Designing a minibinder against FlgN

The target is flagellar biosynthesis protein FlgN from Anaeromicrobium.

Target sequence: MDKINELINICNNKIELLKEMLHITKGQKDIVSANNVDKLSRNIKEKQKIIDKINQLDIQFLETLNKVKDILNVQSMDEISLTKYPQFVEVKSRVKKIMEYLENIKKIDDENKLLIETEFNELKKKMKNVKVQQSGRKIASAYTKKYASVSGVFLDNNN

Starting binder sequence: MKKKDDDDDDDEDFLEKRLKLLKENSDFDDAFFVGQVAAMTGDKKLYKEAKKEYKKVRKLLEKE

Folding the sequences together gives this model.
């Protein structure tokens, strides 16, 4: 049945897009750590592009699945006889693989959310400390200049 | 006391804009995942509802 093969092809294309989304989601951690708004914005836009392609495939999947359900006079995918339509085993296998990718992506996305919130709170604390430390560094910098000509390496880790 | 924090307000505003962007992206991702469950189970009604939420949050992200 050509419509079942169409479902298989839609799922295969979606799996490839989900692999790309997984890579982008994994890479978001480093972008957050770099505190680079432009890289974060580009990362989000790349993810949106992949999601747009997935949404196009989802529309095709739902339309084609409805045609299959109408032809077979069933109300849900679970009612399709795998004995009569063994090719539909391939559809169910790919749907399961798709759901596994989605679970992995959501797990990493939840971890990235937690990192973002943690890093935001640490940046907030550092901004308060930088204000206090900026006053202290001004004093320490004057002290360092005063004694640097005597020692030569009084503060050896200026890195 | 406000007079000490003028420079901090600018930095906090930048950080708040960054956090708002990330939170809106998170809401966008949540709407996507609901839509995926709907699509893969063949639930057209739930898919349409998830897509409405997805479009709403996407418009917010595009304005940023």
């Amino acid at each position: 049945m050509d419509k079942i093969n169409e479902l298989i092809n839609i799922c295969n294309n979606k799996i490839e897009l989900l692999k790309e989304m997984l890579h982008i989601t994994k890479g978001q951690k480093d972008i957050v750590s770099a505190n680079n708004v432009d890289k974060l914005s580009r990362n989000i836009k790349e993810k949106q592009k992949i999601i747009d392609k997935i949404n196009q495939l989802d529309i095709q999947f739902l339309e084609t699945l409805n045609k299959v359900k109408d032809i077979l006079n069933v109300q849900s995918m679970d009612e399709i006889s795998l004995t009569k339509y063994p090719q539909f085993v391939e559809v169910k296998s790919r749907v399961k693989k798709i759901m596994e990718y989605l679970e992995n992506i959501k797990k990493i996305d939840d971890e990235n959310k937690l990192l973002i919130e943690t890093e935001f709170n640490e940046l907030k604390k550092k901004m308060k400390n930088v204000k206090v430390q900026q006053s202290g560094r001004k004093i320490a910098s004057a002290y360092t200049k005063k004694y640097a000509s005597v020692s030569g390496v009084f503060l050896d880790n200026n890195n | 006391m406000k007079k000490k924090d003028d420079d901090d307000d600018d930095d906090e505003d930048f950080l708040e804009k960054r956090l708002k962007l990330l939170k809106e992206n998170s809401d966008f991702d949540d709407a996507f995942f609901v839509g995926q469950v709907a699509a893969m189970t063949g639930d057209k009604k739930l898919y349409k509802e998830a897509k409405k939420e997805y479009k709403k949050v996407r418009k917010l992200l595009e304005k940023e």

All structures and binding effects described here come from computation rather than measurement.

1. What does Asp29→Ala/Lys44→Glu do to the starting binder? Asp29 forms a salt bridge with the target's Lys47 but lies against its Asp109, while Lys44 grazes target Leu62 and Asn66. The pair is predicted to strengthen binding and becomes the template, the best design so far, on which further edits are made. The binder shifts, Ala29 rests on Asp109, and Glu44 meets Leu62 and hydrogen-bonds to Asn66. Relief of charge repulsion may contribute.

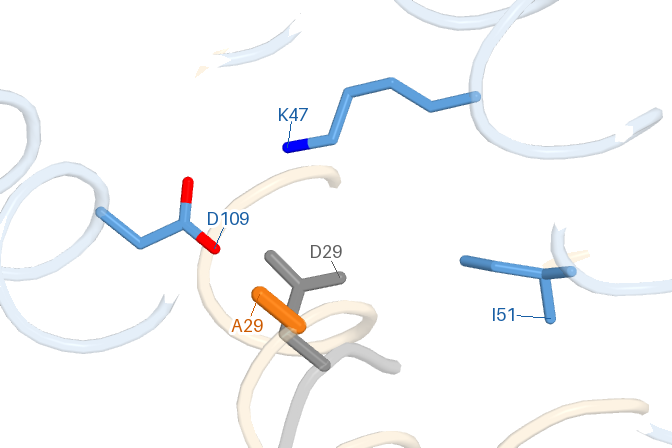
Asp29→Ala near target Lys47, Ile51 and Asp109, with the old side chain gray, the new one orange and target residues blue. Only one of the repeated predictions is pictured each time, with dashes for its possible hydrogen bonds; a bond that most other predictions lack is treated as absent in the text.

2. How does Asp30→Gln/Tyr54→Arg fare? Asp30 pairs with target Lys113 near the like-charged Asp110, and Tyr54 contacts target Ile51 and Asp52. The variant is predicted to be neutral, so the template stays. Gln30 only brushes target Lys106, and Arg54 hydrogen-bonds to target Asn55. Losing an attraction and a repulsion together may even out.

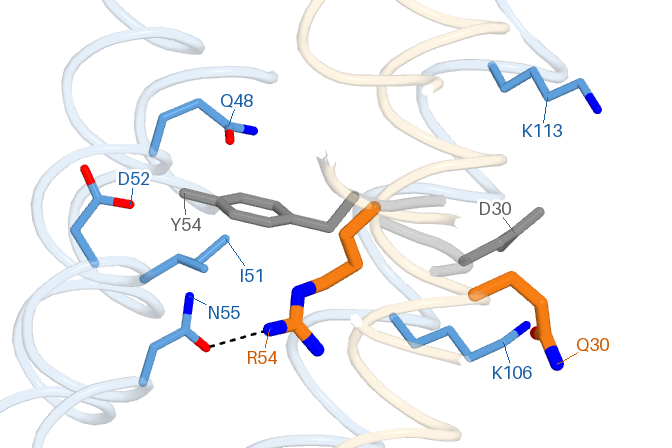
Asp30→Gln/Tyr54→Arg with target Ile51, Asp52, Asn55, Lys106 and Lys113.

3. What follows from Phe32→Tyr/Arg58→Tyr? Phe32 sits among target Ile51, Ile54 and Leu102, while Arg58 touches target Gln48 and pairs with its Asp52. This variant underperforms in silico and is dropped. Tyr32 keeps only Ile51, and Tyr58 only Gln48. A hydroxyl may suit the greasy pocket poorly, though the lost salt bridge could matter as much.

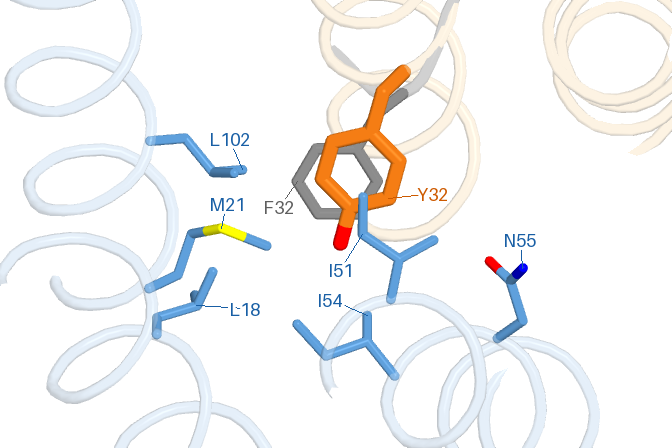
Phe32→Tyr with target Met21, Ile51, Ile54 and Leu102.

4. What is the effect of Leu19→Phe/Asn25→Tyr? Leu19 lies on target Ile116 and Phe120, and Asn25 contacts target Gln28 and Ile44. Predicted binding hardly changes, and the template stands. Phe19 trades Phe120 for target Glu117, while Tyr25 keeps Ile44 and hydrogen-bonds to target Lys47 and Asp109. Binder Leu22 loses some packing, perhaps offsetting the gains.

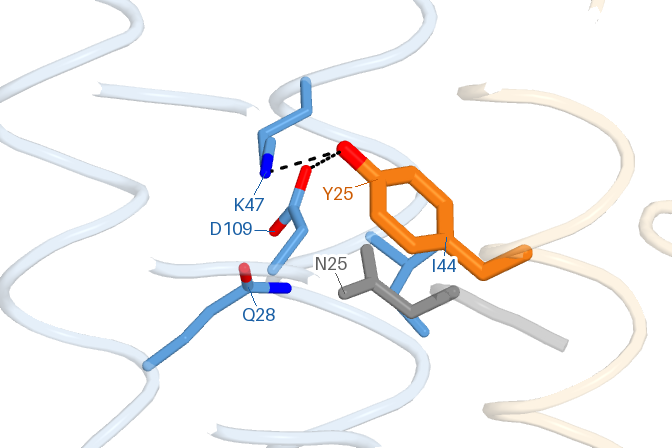
Asn25→Tyr with target Gln28, Ile44, Lys47 and Asp109.

5. Where does Asp6→Gln/Gln36→His/Tyr47→Asn lead? Asp6 has no steady partner, Gln36 hydrogen-bonds to target Lys14 and Asp58, and Tyr47 contacts target Asn55, Asp58 and Leu62. The edits are predicted to weaken binding sharply and are discarded. The binder cannot be placed reliably, plausibly because two neighboring anchors change at once.

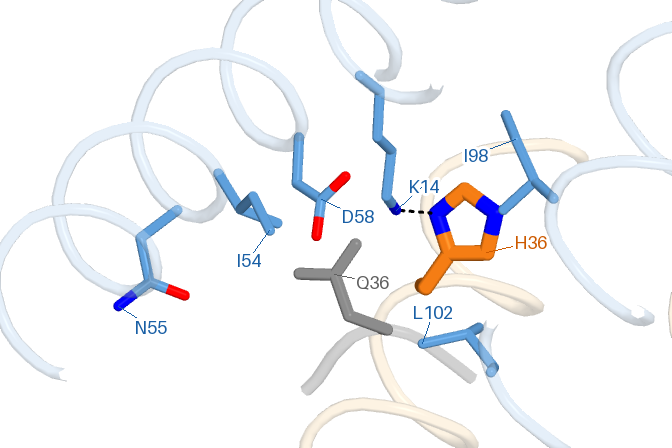
Gln36→His with target Lys14, Asp58 and Leu102.

6. What about Arg18→Leu/Asp30→Ser? Arg18 hydrogen-bonds to target Asn35 and the Val32 backbone and pairs with its Glu119, while Asp30 pairs with target Lys113. The combination is predicted to be harmful and is set aside. Leu18 moves onto target Phe120 and Leu123, and Ser30 finds no lasting partner. Nonpolar contact apparently cannot replace the lost polar links.

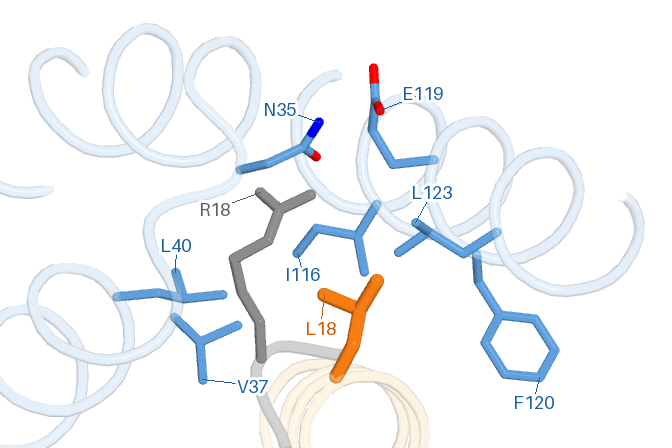
Arg18→Leu with target Asn35, Val37, Glu119, Phe120 and Leu123.

7. How does Asp6→Gln/Gln36→Val compare with the template? Asp6 is free of the target, whereas Gln36 bridges its Lys14 and Asp58 and touches its Leu102. The variant underperforms badly in silico and is rejected. Gln6 stays unengaged, and Val36 retains only Leu102. Valine's side chain cannot hydrogen-bond, which is the likeliest explanation, although the edit is not tested alone.

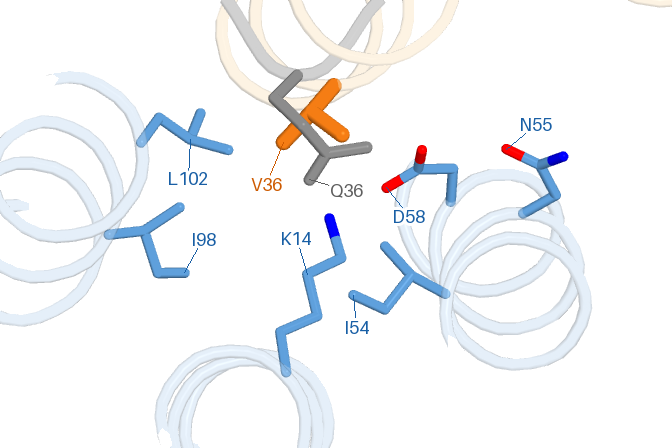
Val replacing Gln36, with target Lys14, Asp58 and Leu102.

8. What happens with Asp8→Ala/Ala39→Gly? Asp8 skims target Val130, and Ala39 rests against target Asp58. The pair is predicted to be severely deleterious and is not kept. No dependable bound arrangement emerges. These modest contacts hardly explain that, but glycine may loosen the binder's helix.

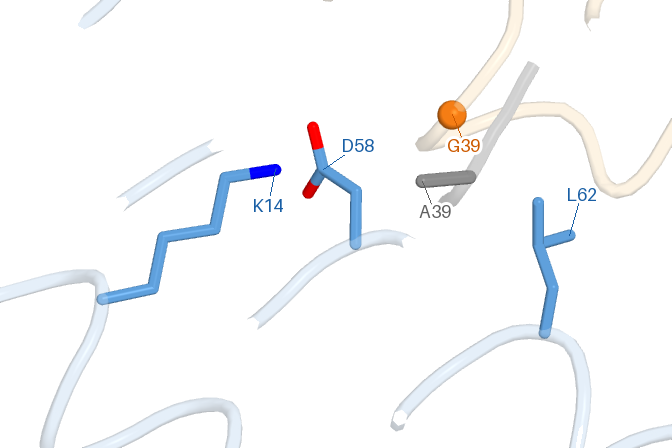
Ala39→Gly with target Lys14, Asp58 and Leu62.

9. What comes of Leu22→Lys/Phe32→Ile/Ala38→Asn? Leu22 nestles among target Val32, Leu40 and Ile116, Phe32 occupies the target's Ile51 pocket, and Ala38 grazes its Leu62. The edits are predicted to diminish binding greatly, so the template remains. The binder's position becomes uncertain. A charge among nonpolar residues and the loss of an aromatic ring are both plausible causes.

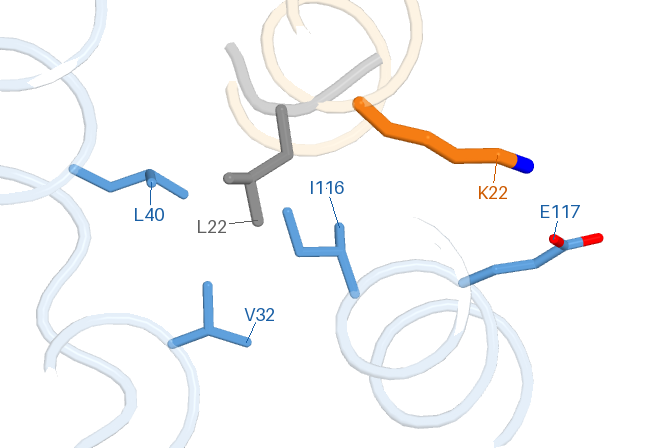
Leu22→Lys with target Val32, Leu40 and Ile116.

10. What does Gly35→Leu/Ala39→Val do? Gly35 makes no steady contact, and Ala39 touches target Asp58. This variant outperforms in silico and becomes the template. Leu35 brushes target Asn55, while Val39 keeps Asp58 and adds target Leu62. Fuller packing may help, as may replacing a flexible glycine within a helix.

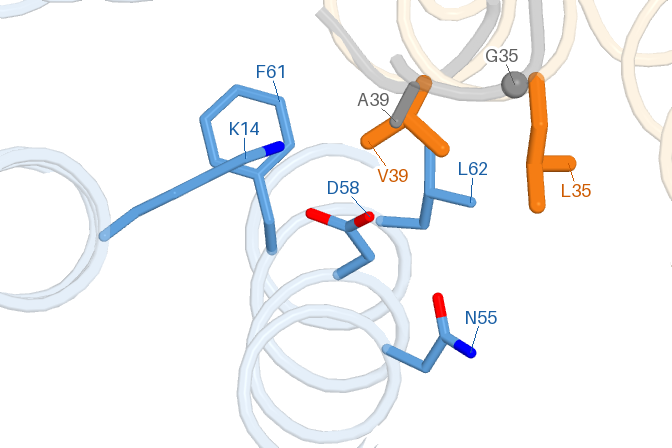
Gly35→Leu/Ala39→Val with target Asn55, Asp58 and Leu62.

11. How does Phe14→Lys/Ser26→His perform? Phe14 makes glancing contact with target Val37, and Ser26 lies against target Lys113. The edits are predicted to be harmless but no advance, and are left behind. Lys14 is similarly peripheral, while His26 adds target Asp109 and a hydrogen bond to its Asp110. The extra contacts bring no evident net gain.

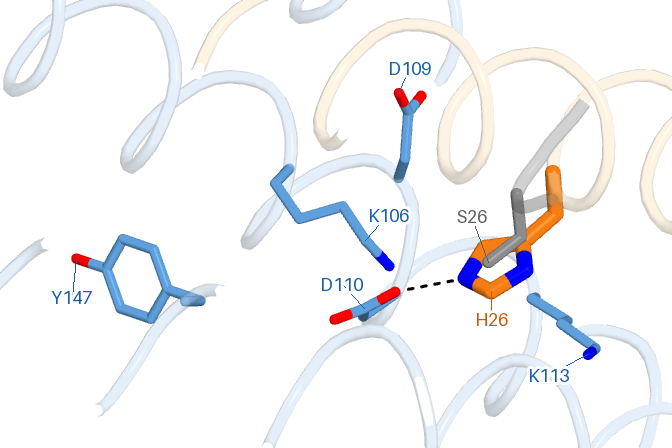
Ser26→His with target Asp109, Asp110 and Lys113.

12. And Ser26→Gln/Phe32→Leu? Ser26 touches target Lys113, and Phe32 now contacts target Met21, Ile51, Ile54 and Leu102. The pair is predicted to weaken binding and is dropped. Gln26 hydrogen-bonds to target Asp110 and Lys113, but Leu32 loses Ile54, and binder Phe33 slips off target Lys106. Leucine may fill the pocket less well.

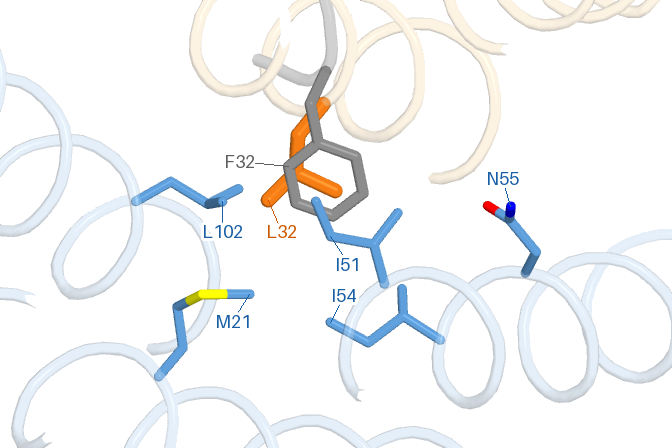
Phe32→Leu with target Met21, Ile51, Ile54 and Leu102.

13. What results from Leu22→Phe/Phe33→Val/Leu35→Phe? Leu22 contacts target Val32, Leu40 and Ile116, Phe33 spans target Met99, Leu102, Glu103 and Lys106, and Leu35 skims target Asn55. The variant is predicted to be very harmful and is discarded. Phe22 keeps the same partners and Phe35 stays marginal, but Val33 reaches only Lys106. That shrunken footprint is the leading suspect.

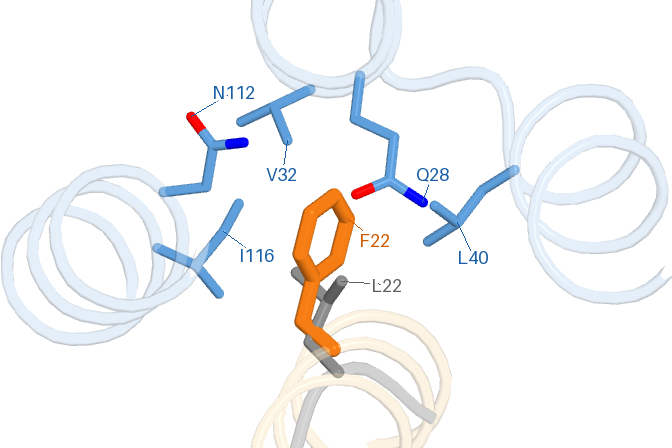
Leu22→Phe with target Val32, Leu40 and Ile116.

14. What is the outcome of Leu19→Tyr/Asp27→Gln? Leu19 lies on target Ile116 and Phe120, while Asp27 has no regular partner. The edits are predicted to be neutral, leaving the template unchanged. Tyr19 keeps both contacts and adds target Glu117, and Gln27 remains free. The site seems to accept a ring without rewarding it.

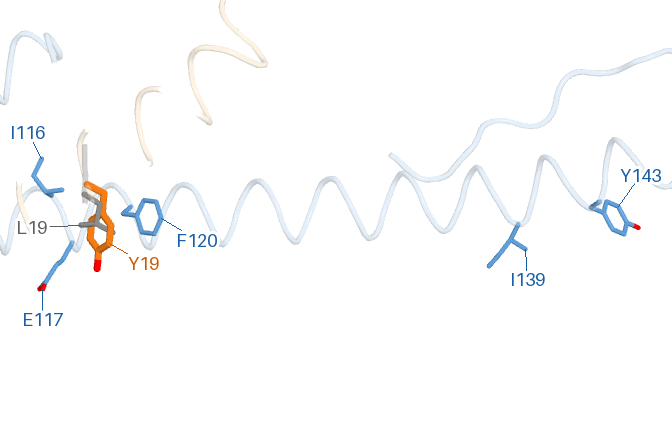
Leu19→Tyr with target Ile116, Glu117 and Phe120.

15. How does Leu15→Met/Leu22→Met/Asn25→Tyr fare? Leu15 touches target Phe120 and Leu123, Leu22 target Val32, Leu40 and Ile116, and Asn25 target Ile44. The edits are predicted to boost binding, giving a new template. Met15 adds target Glu119, Met22 turns toward target Asn112 and Lys113 while keeping Ile116, and Tyr25 hydrogen-bonds to target Lys47 and Asp109. Tyr25 made those bonds in variant 4 without a net gain, so the benefit may depend on its neighbors.

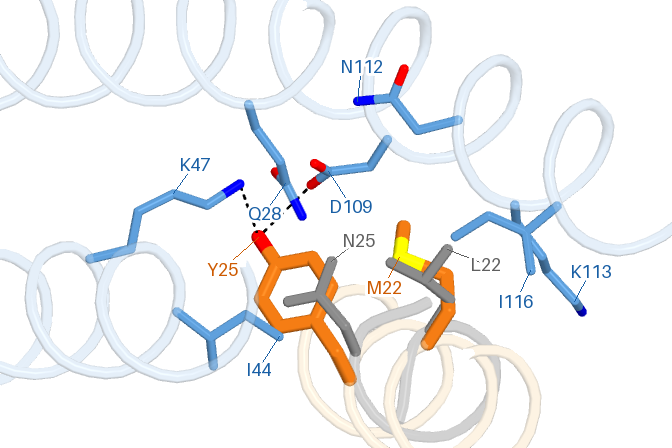
Leu22→Met/Asn25→Tyr with target Ile44, Lys47, Asp109, Asn112, Lys113 and Ile116.

16. What follows from Leu19→Phe/Ser26→His/Asp30→Asn? Leu19 contacts target Ile116, Glu117 and Phe120, Ser26 touches target Lys113, and Asp30 now pairs with target Lys106 near its Asp110. Predicted binding stays about level, and the template is retained. Phe19 keeps the same partners, while His26 hydrogen-bonds to Asp110 and Asn30 to Lys106. Easing repulsion may compensate for the lost salt bridge.

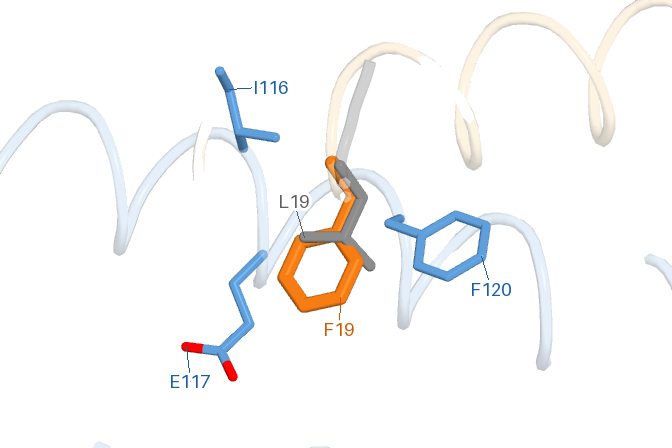
Leu19→Phe with target Ile116, Glu117 and Phe120.

The best design is variant 15, which also carries the edits of variants 1 and 10. It is predicted to bind far more strongly than the starting binder, with a confidently modelled interface.

Final binder sequence: MKKKDDDDDDDEDFMEKRLKLMKEYSDFADAFFVLQVAVMTGDEKLYKEAKKEYKKVRKLLEKE

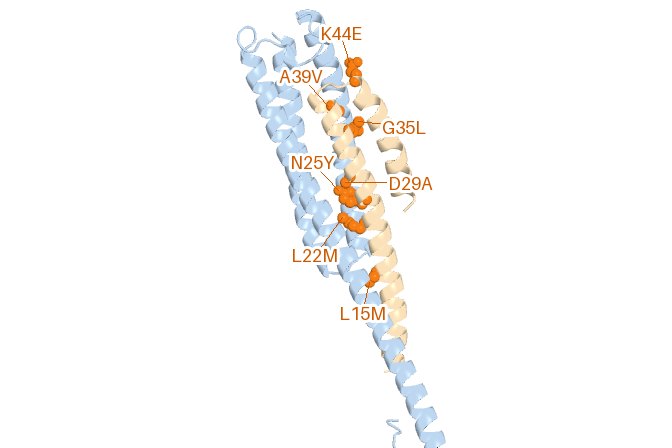
The whole final complex, with the target pale blue, the binder pale orange and side chains that differ from the start as orange spheres.

The predictions favor a binder whose first helix lays nonpolar side chains along the target, secured by a few polar links. Because edits came in groups, individual roles are inferred. Binder Phe32 suits the pocket at target Ile51 and Ile54, and Phe33 covers target Met99 through Lys106. Met40, never varied, packs against target Phe61, Val95 and Ile98. Gln36 appears to need its hydrogen bonds to target Lys14 and Asp58, and Arg18 its links to target Val32, Asn35 and Glu119.

The predictions also favor binder Ala29 with Glu44, Leu35 with Val39, and Met15 and Met22 with Tyr25, which bridges target Lys47 and Asp109. Binder positions 14, 19, 26 and 27 look tolerant. They argue against glycine at binder position 39, a positive charge at 22, smaller or more polar residues at 32, a small residue at 33, and giving up the polar side chains of Arg18 or Gln36.